The target is the PpiC domain of the chaperone SurA from Methylococcus capsulatus.

Target sequence: DREYRLGHILIATPREASPDEVKKARERADRVVKELKAGLDFKDASIRYSDDPQALEGGDLGWRKLSEIPSHIAEVVGGMKDGEVSDPIRSPGGYHIVKMLA

Starting minibinder sequence: MTKEDIKIFRYQWLILVALYEIFKREGKSPKEIREDLAEVLLSRLEKMEPGAREKAKEVFKYLLENEKGLTETQKKILRIGIEILSE

Structure prediction before any mutation:
Amino acid sequence: DREYRLGHILIATPREASPDEVKKARERADRVVKELKAGLDFKDASIRYSDDPQALEGGDLGWRKLSEIPSHIAEVVGGMKDGEVSDPIRSPGGYHIVKMLA
Amino acid sequence: MTKEDIKIFRYQWLILVALYEIFKREGKSPKEIREDLAEVLLSRLEKMEPGAREKAKEVFKYLLENEKGLTETQKKILRIGIEILSE
Repeated sequence: DREYRLGHILIATPREASPDEVKKARERADRVVKELKAGLDFKDASIRYSDDPQALEGGDLGWRKLSEIPSHIAEVVGGMKDGEVSDPIRSPGGYHIVKMLA
Repeated sequence: MTKEDIKIFRYQWLILVALYEIFKREGKSPKEIREDLAEVLLSRLEKMEPGAREKAKEVFKYLLENEKGLTETQKKILRIGIEILSE
């Protein structure tokens, strides 16, 4: 079974976020994706922007099989090329940004 | 000050240390770096429980006085954090 190494950034929404709060989180996520595609290092972006507990470690999830990845992220990962950064992926916890690290 | 508080705010301090290095690589002036660190620290603390600012200040002082093996940069960021939280 193929393994993937992913970088992950979370732009969190509060529990029971209002539509305005979701909209603001999406706007923040879009800006982060724009910066990443313009060349911002993913580890630096994680430290700077991610709400994930692993932000300081650069968001690197290590090697994972698709079955070990939440389904909404796994669906996007299967179509990604090495080095590609995803568009924001909505979940109940917020917006996820992933990068195919190699 | 609990062991959990120390763990939480030590992590916030380490985030600032990492950001300092990033902002230096970006070529920011010392003044810009201080302002950006303040923005990040205060924004993160604002999302926490009431009293987090005072707890963070207590923990930063504790770390400066008691943590062994600190680099000069690590000490500098603790002092900057304490200054920010004292304003």

Every structure and binding outcome described here was computed, and none was measured in an experiment.

## Variant 1: positions 22, 23 and 25

Three swaps were made in the binder's first helix: Ile22 to Val, Phe23 to Arg and Arg25 to Tyr. The starting design, the first running best, could not be placed reliably on the target, so its contacts were unknown. Predicted affinity decreased. The variant had no reliable placement either, leaving the loss unexplained.

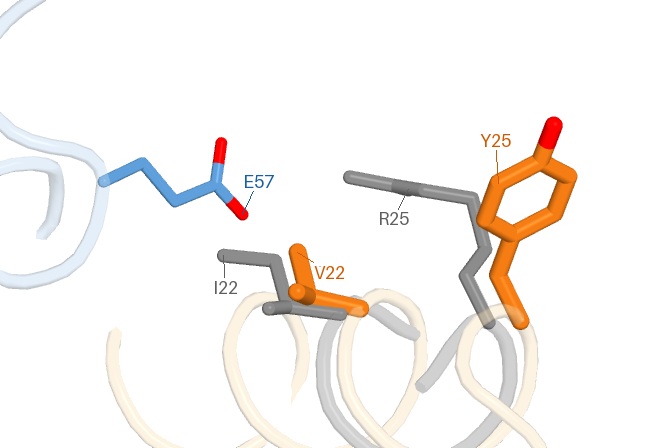
Ile22 to Val and Arg25 to Tyr near target Glu57, with the old binder laid onto the new pose (old side chains gray, new ones orange, target residues blue). The close-ups each come from a single predicted structure, whose polar contacts are dashed; the text goes by what most predictions agree on, which may be fewer bonds.

## Variant 2: position 14

Leu14, in the first helix and with no known partner, was changed to Tyr. The swap was predicted to be neutral. The binding mode remained uncertain with the larger aromatic side chain, and the starting design was kept.

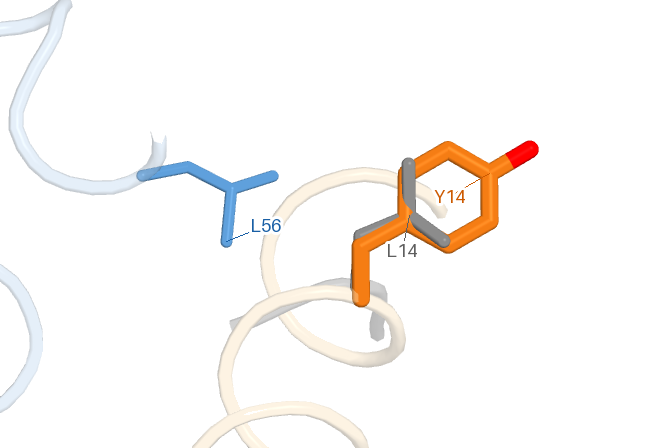
Leu14 to Tyr, shown with target Leu56.

## Variant 3: positions 11, 19 and 23

This variant combined Tyr11 to Ser, Leu19 to Val and Phe23 to Leu, all first-helix positions without assignable contacts. Together they were expected to reduce affinity. Each side chain shrank, which may have removed useful nonpolar surface, but no dependable model of the complex emerged.

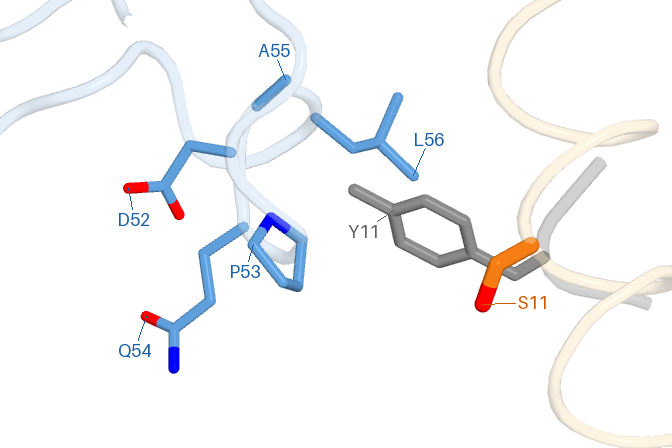
Tyr11 to Ser beside target residues Asp52 through Leu56.

## Variant 4: positions 26, 28 and 47

Glu26 to Asp in the first helix came with Lys28 to Glu in the following loop and Lys47 to Phe in the second helix. None of the original residues had an established partner. The combination was predicted to be harmful. It made the binder more negative, though with the docking still unresolved, charge could not be singled out as the cause.

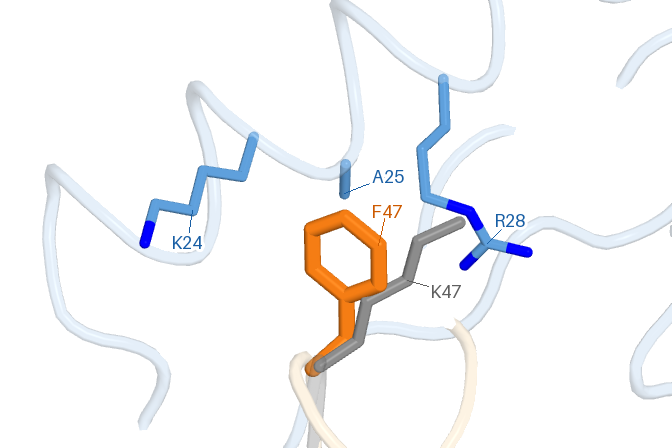
Lys47 to Phe near target Lys24, Ala25 and Arg28, with the old binder laid onto the new pose.

## Variant 5: position 15

The swap Ile15 to Asp put a charge at a hydrophobic first-helix position whose contacts were unknown. Predicted affinity fell, and the placement stayed uncertain. Aspartate is costly to bury and forms helices poorly, and either property could have mattered.

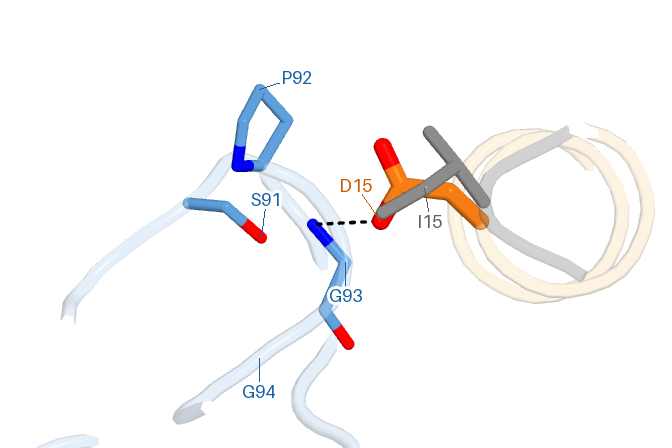
Ile15 to Asp near target Ser91, Pro92, Gly93 and Gly94, with the old binder laid onto the new pose.

## Variant 6: positions 15, 25 and 28

Ile15 to Val and Arg25 to Lys, in the first helix, accompanied Lys28 to Asp in the loop. Again, the old residues had no defined contacts. The set was predicted to be deleterious. No trustworthy binding mode appeared, and the three effects could not be separated.

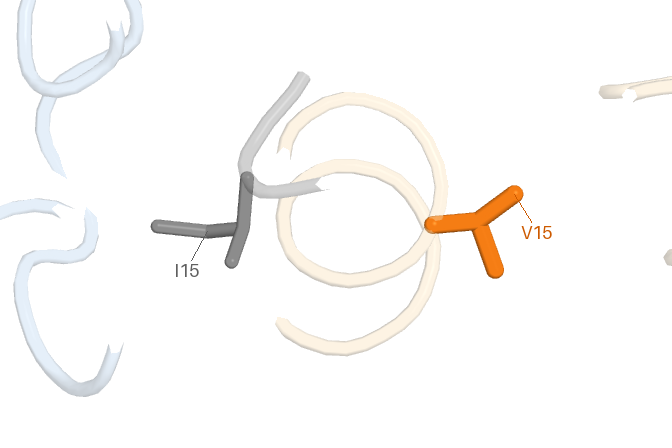
Ile15 to Val, with the old binder laid onto the new pose and no target residue close enough to draw.

## Variant 7: position 28

The loop residue Lys28, with no identified partner, was changed to Phe. This was expected to reduce affinity. The model still could not seat the binder, so no contact explained the cost of trading a charge for an aromatic ring.

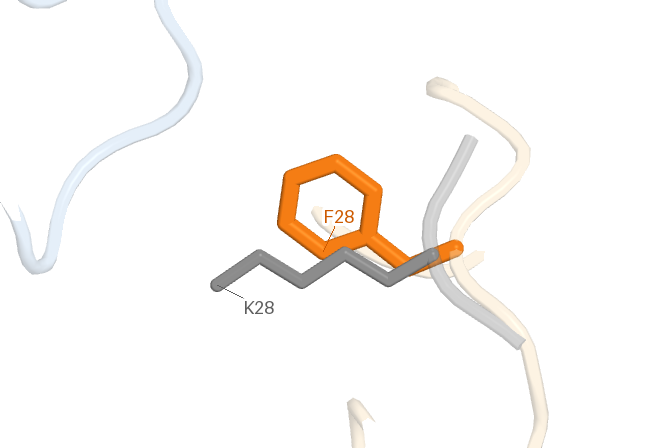
Lys28 to Phe, with the old binder laid onto the new pose and no target residue within drawing range.

## Variant 8: position 8

Ile8, early in the first helix and without known contacts, became Lys. Predicted affinity increased, and this variant became the running best. The binder now had a defined position on the target, yet Lys8 made no consistent contact. The benefit was presumably indirect, perhaps because removing a hydrophobic side chain discouraged competing orientations.

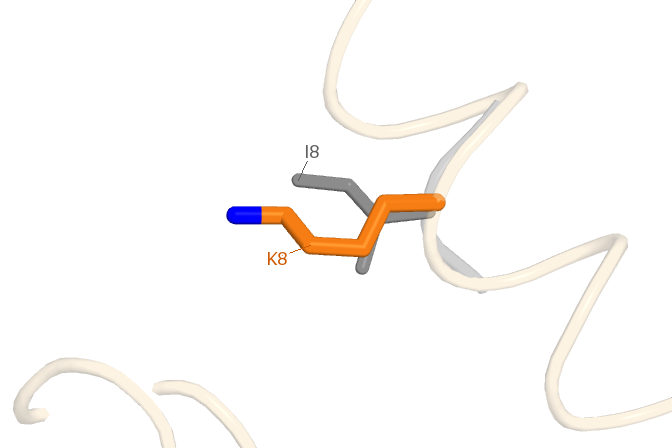
Ile8 to Lys, with no target residue close enough to draw.

## Variant 9: positions 19, 25 and 36

With Lys8 in place, the swaps were Leu19 to Ala and Arg25 to Lys in the first helix, and Asp36 to Glu in the second. Leu19 had rested against Ile47 and Arg48 in a target helix, Arg25 had formed a salt bridge with target Asp44, and Asp36 had no persistent partner. The combination was expected to enhance affinity greatly, and all three swaps joined the running best.

Ala19 only grazed target Ile47, Lys25 kept the salt bridge, and Glu36 just reached target Arg48. Elsewhere, binder Tyr11 gained a hydrogen bond to target Glu57, binder Glu39 a salt bridge with target Arg28, and binder Arg44 a hydrogen bond to the backbone of target Ile47. A smaller residue at 19 may have let the helices settle while the longer acid approached the arginine, but no swap was tested alone.

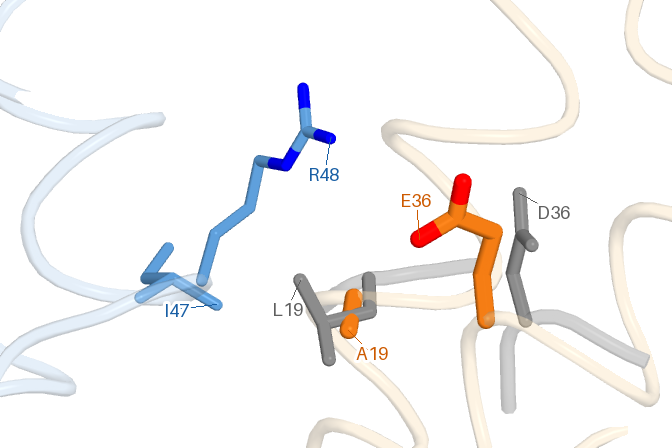
Leu19 to Ala and Asp36 to Glu, with target Ile47 and Arg48.

## Variant 10: position 18

Ala18, a first-helix residue that sat against target Ile47, was changed to Gly. Predicted affinity dropped sharply, and the binder lost its defined placement. Glycine removes the contacting methyl group and loosens helices, so both packing and shape probably suffered.

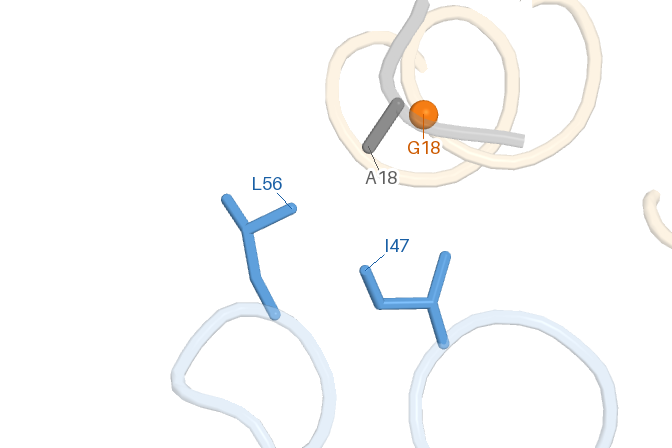
Ala18 to Gly, with target Ile47 and Leu56.

## Variant 11: positions 18, 22 and 44

Ala18 to Val and Ile22 to Arg in the first helix were combined with Arg44 to Met in the second. Ala18 had touched target Ile47, Ile22 had lain against target Asp44 and Ile47, and Arg44 had hydrogen-bonded to the backbone of target Ile47 and Ser50. The variant was predicted to be highly deleterious and could no longer be docked reliably. Valine may have crowded a snug site, arginine brought charge to a nonpolar contact, and methionine could not replace the hydrogen bonds. Any of these might have contributed.

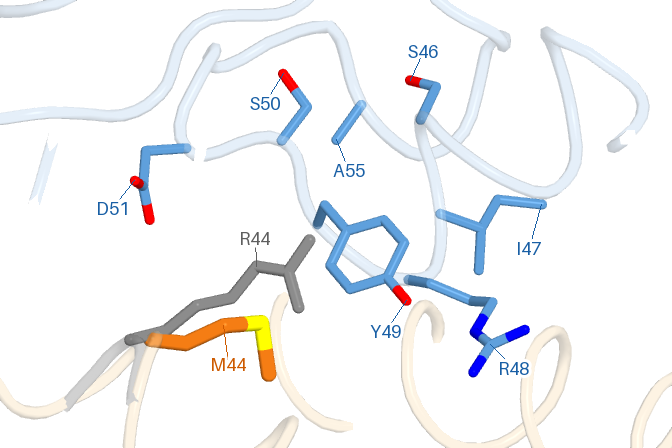
Arg44 to Met near target Ser46 through Asp51 and Ala55, with the variant laid onto the earlier design's pose.

## Variant 12: position 15

Ile15 to Thr altered a first-helix residue that had nestled against Ala55 and Leu56 in a target loop. A large decrease in affinity was predicted. Thr15 merely brushed target Ile47 and Leu56, suggesting that this patch needs a sizable hydrophobic partner. The earlier Asp and Val swaps fit that reading, though both lacked a reliable pose and Val came with other changes.

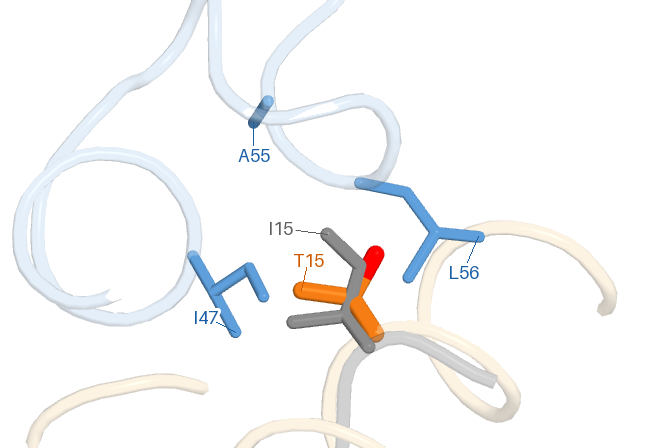
Ile15 to Thr, with target Ile47, Ala55 and Leu56.

## Variant 13: positions 26, 36 and 44

The swaps were Glu26 to Arg in the first helix, with Glu36 to Asp and Arg44 to Met in the second. Glu26 had formed a salt bridge with target Arg48, which Glu36 touched lightly, while Arg44 had bonded to the backbone of target Ile47 and Ser50. The trio was expected to reduce affinity severely, and the binding mode became uncertain. Reversing one acid, shortening another and removing hydrogen-bond donors could each have played a part.

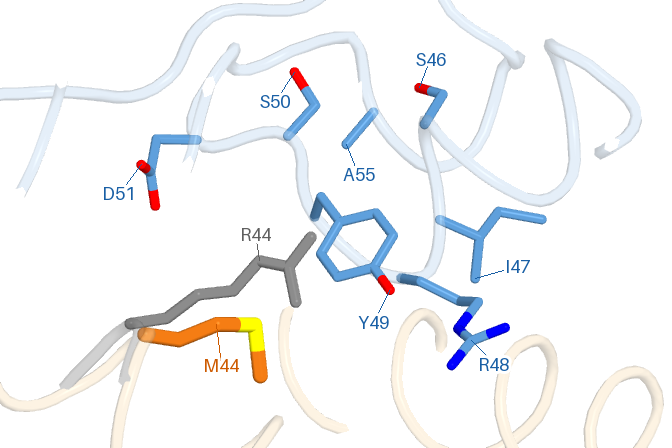
Arg44 to Met beside target Ser46 through Asp51 and Ala55, with the variant laid onto the earlier design's pose.

## Variant 14: position 26

Glu26 to Arg was next made alone, replacing the acid that paired with target Arg48. It was predicted to be very harmful, and the model again lost a clear placement. This swap was therefore sufficient for a large loss, probably because it turned an attraction into repulsion between two arginines.

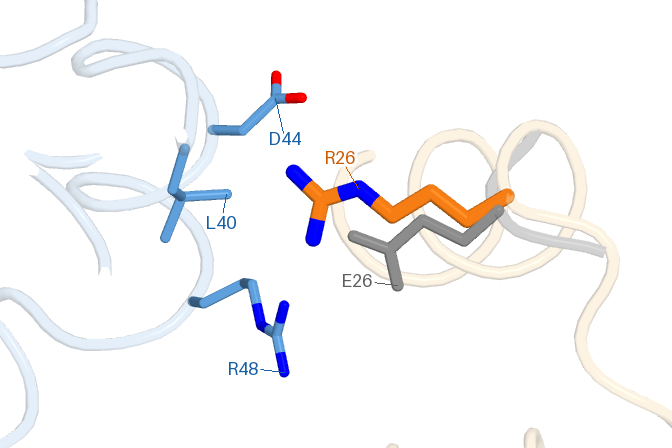
Glu26 to Arg near target Leu40, Asp44 and Arg48, with the variant laid onto the earlier design's pose.

## Variant 15: positions 11, 44 and 47

Tyr11 to Lys in the first helix accompanied Arg44 to His and Lys47 to Gln in the second. Tyr11 had leaned on target Leu56 and hydrogen-bonded to Glu57 and the backbone of Pro53 and Leu56 in the same loop. Arg44 had bonded to the backbone of target Ile47 and Ser50. Lys47 had formed a close salt bridge with target Asp51, despite the nearby positive charge of target Arg28.

Predicted affinity decreased steeply, and no dependable pose remained. The variant gave up a phenolic ring, a long hydrogen-bond donor and an ion pair at once, so their individual importance stayed unresolved.

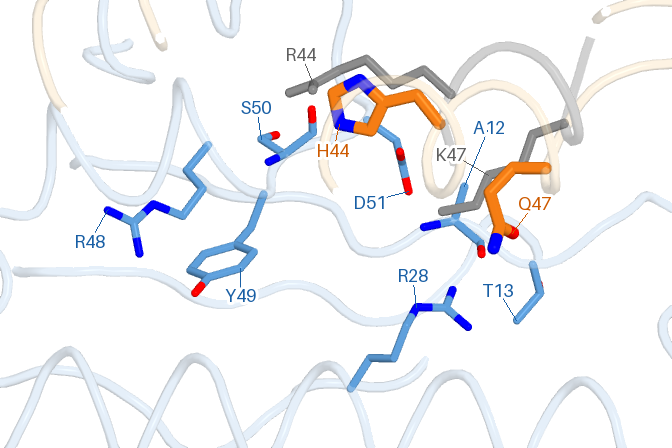
Arg44 to His and Lys47 to Gln, with target residues including Ala12, Arg28, Arg48, Ser50 and Asp51.

## Variant 16: position 36

Glu36, at the edge of contact with target Arg48 from the second helix, became Met. The swap was predicted to be strongly deleterious. Met36 still grazed that arginine, but binder Glu39 lost its salt bridge with target Arg28. Binder Lys28 also moved away from target Arg48, though relieving that repulsion evidently did not compensate. The negative charge at 36 may have helped hold the helix in position.

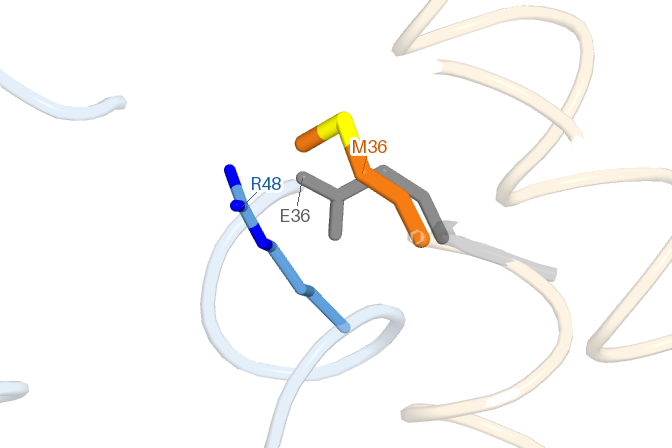
Glu36 to Met, with target Arg48.

## Variant 17: position 43

Ser43, a second-helix residue in slight contact with target Arg28, was changed to Val. This was expected to enhance affinity, and the variant became the running best. Val43 touched the arginine just as lightly, so its own contacts did not explain the gain. A small nonpolar group may simply have suited this edge of the interface better.

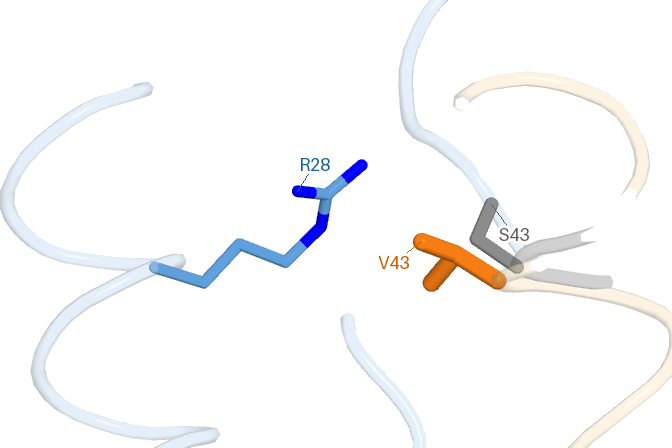
Ser43 to Val, with target Arg28.

## Variant 18: position 49

Glu49 to Gln neutralized a binder loop residue that had no lasting contact with the target. The swap was predicted to be harmless but brought no clear gain, and it was not kept. Gln49 also lacked a steady partner, which probably explained the tolerance.

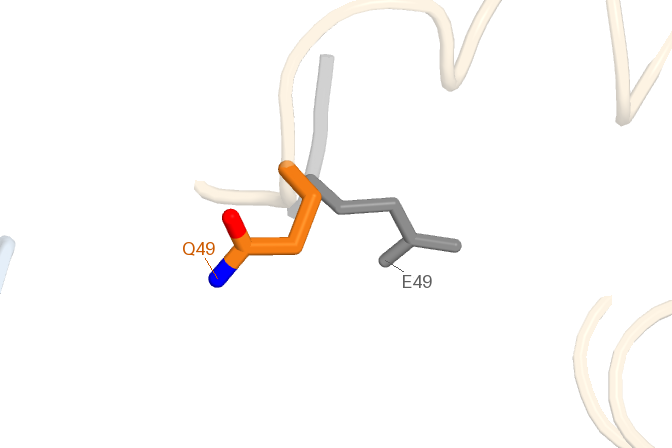
Glu49 to Gln, with no target residue close enough to draw.

## Variant 19: positions 7, 29 and 43

Lys7 to Glu in the first helix and Ser29 to Asn in the loop were combined with Val43 to Asn in the second helix. Of the old residues, only Val43 had a steady contact, lightly touching target Arg28. Predicted affinity fell markedly.

Glu7 and Asn29 found no steady partners, while Asn43 skimmed target Arg28 and Asp51. Binder Glu39 lost its salt bridge with target Arg28, and binder Arg44 lost its backbone bonds to target Ser46 and Ile47. Asn43, next to these losses, was the likeliest cause, although it was not tested alone.

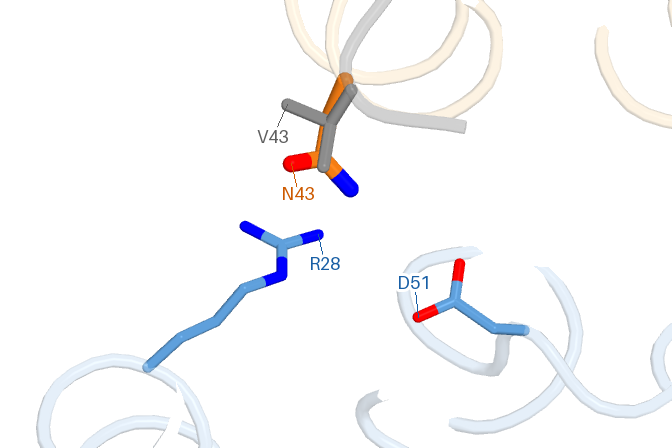
Val43 to Asn, with target Arg28 and Asp51.

## The resulting design

The overall best was variant 17, carrying Ile8 to Lys, Leu19 to Ala, Arg25 to Lys, Asp36 to Glu and Ser43 to Val. Its interface was modelled with confidence, and its predicted affinity was far above that of the start.

Final sequence: MTKEDIKKFRYQWLILVAAYEIFKKEGKSPKEIREELAEVLLVRLEKMEPGAREKAKEVFKYLLENEKGLTETQKKILRIGIEILSE

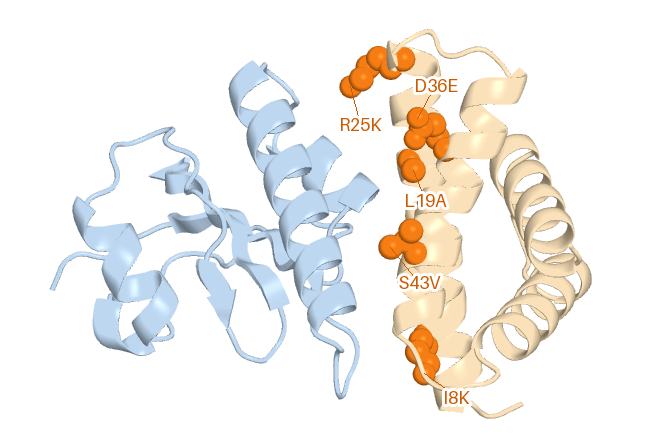
The whole final complex, with the target pale blue, the binder pale orange and the side chains that differ from the start as orange spheres.

## What the predictions favored

The predictions favored a nonpolar strip on the binder's first helix: Ile15 against target Leu56, a small Ala18 against target Ile47, Ile22 against target Asp44 and Ile47, and Phe23 against target Arg48. Binder Tyr11 added both packing and hydrogen bonds along the target loop from Pro53 to Glu57.

Around that strip, they favored complementary charges. Binder Glu26 and Glu36 both formed salt bridges with target Arg48 in the final model, and binder Glu39 paired with target Arg28 and Arg31. Binder Arg44 donated hydrogen bonds to the backbone of target Ser46, Ile47, Arg48 and Ser50, while binder Lys47 paired with target Asp51 and bonded to the backbone of target Ala12. Lys at binder position 8 and Val at 43 were also preferred, despite little or no direct contact.

The clearest things to avoid, each predicted to be harmful on its own, were a polar residue at binder position 15, glycine at 18, a positive charge at 26 and loss of the acid at 36. Binder Tyr11, Ile22, Phe23, Arg44 and Lys47 also appeared worth preserving, although they were only ever changed alongside other residues.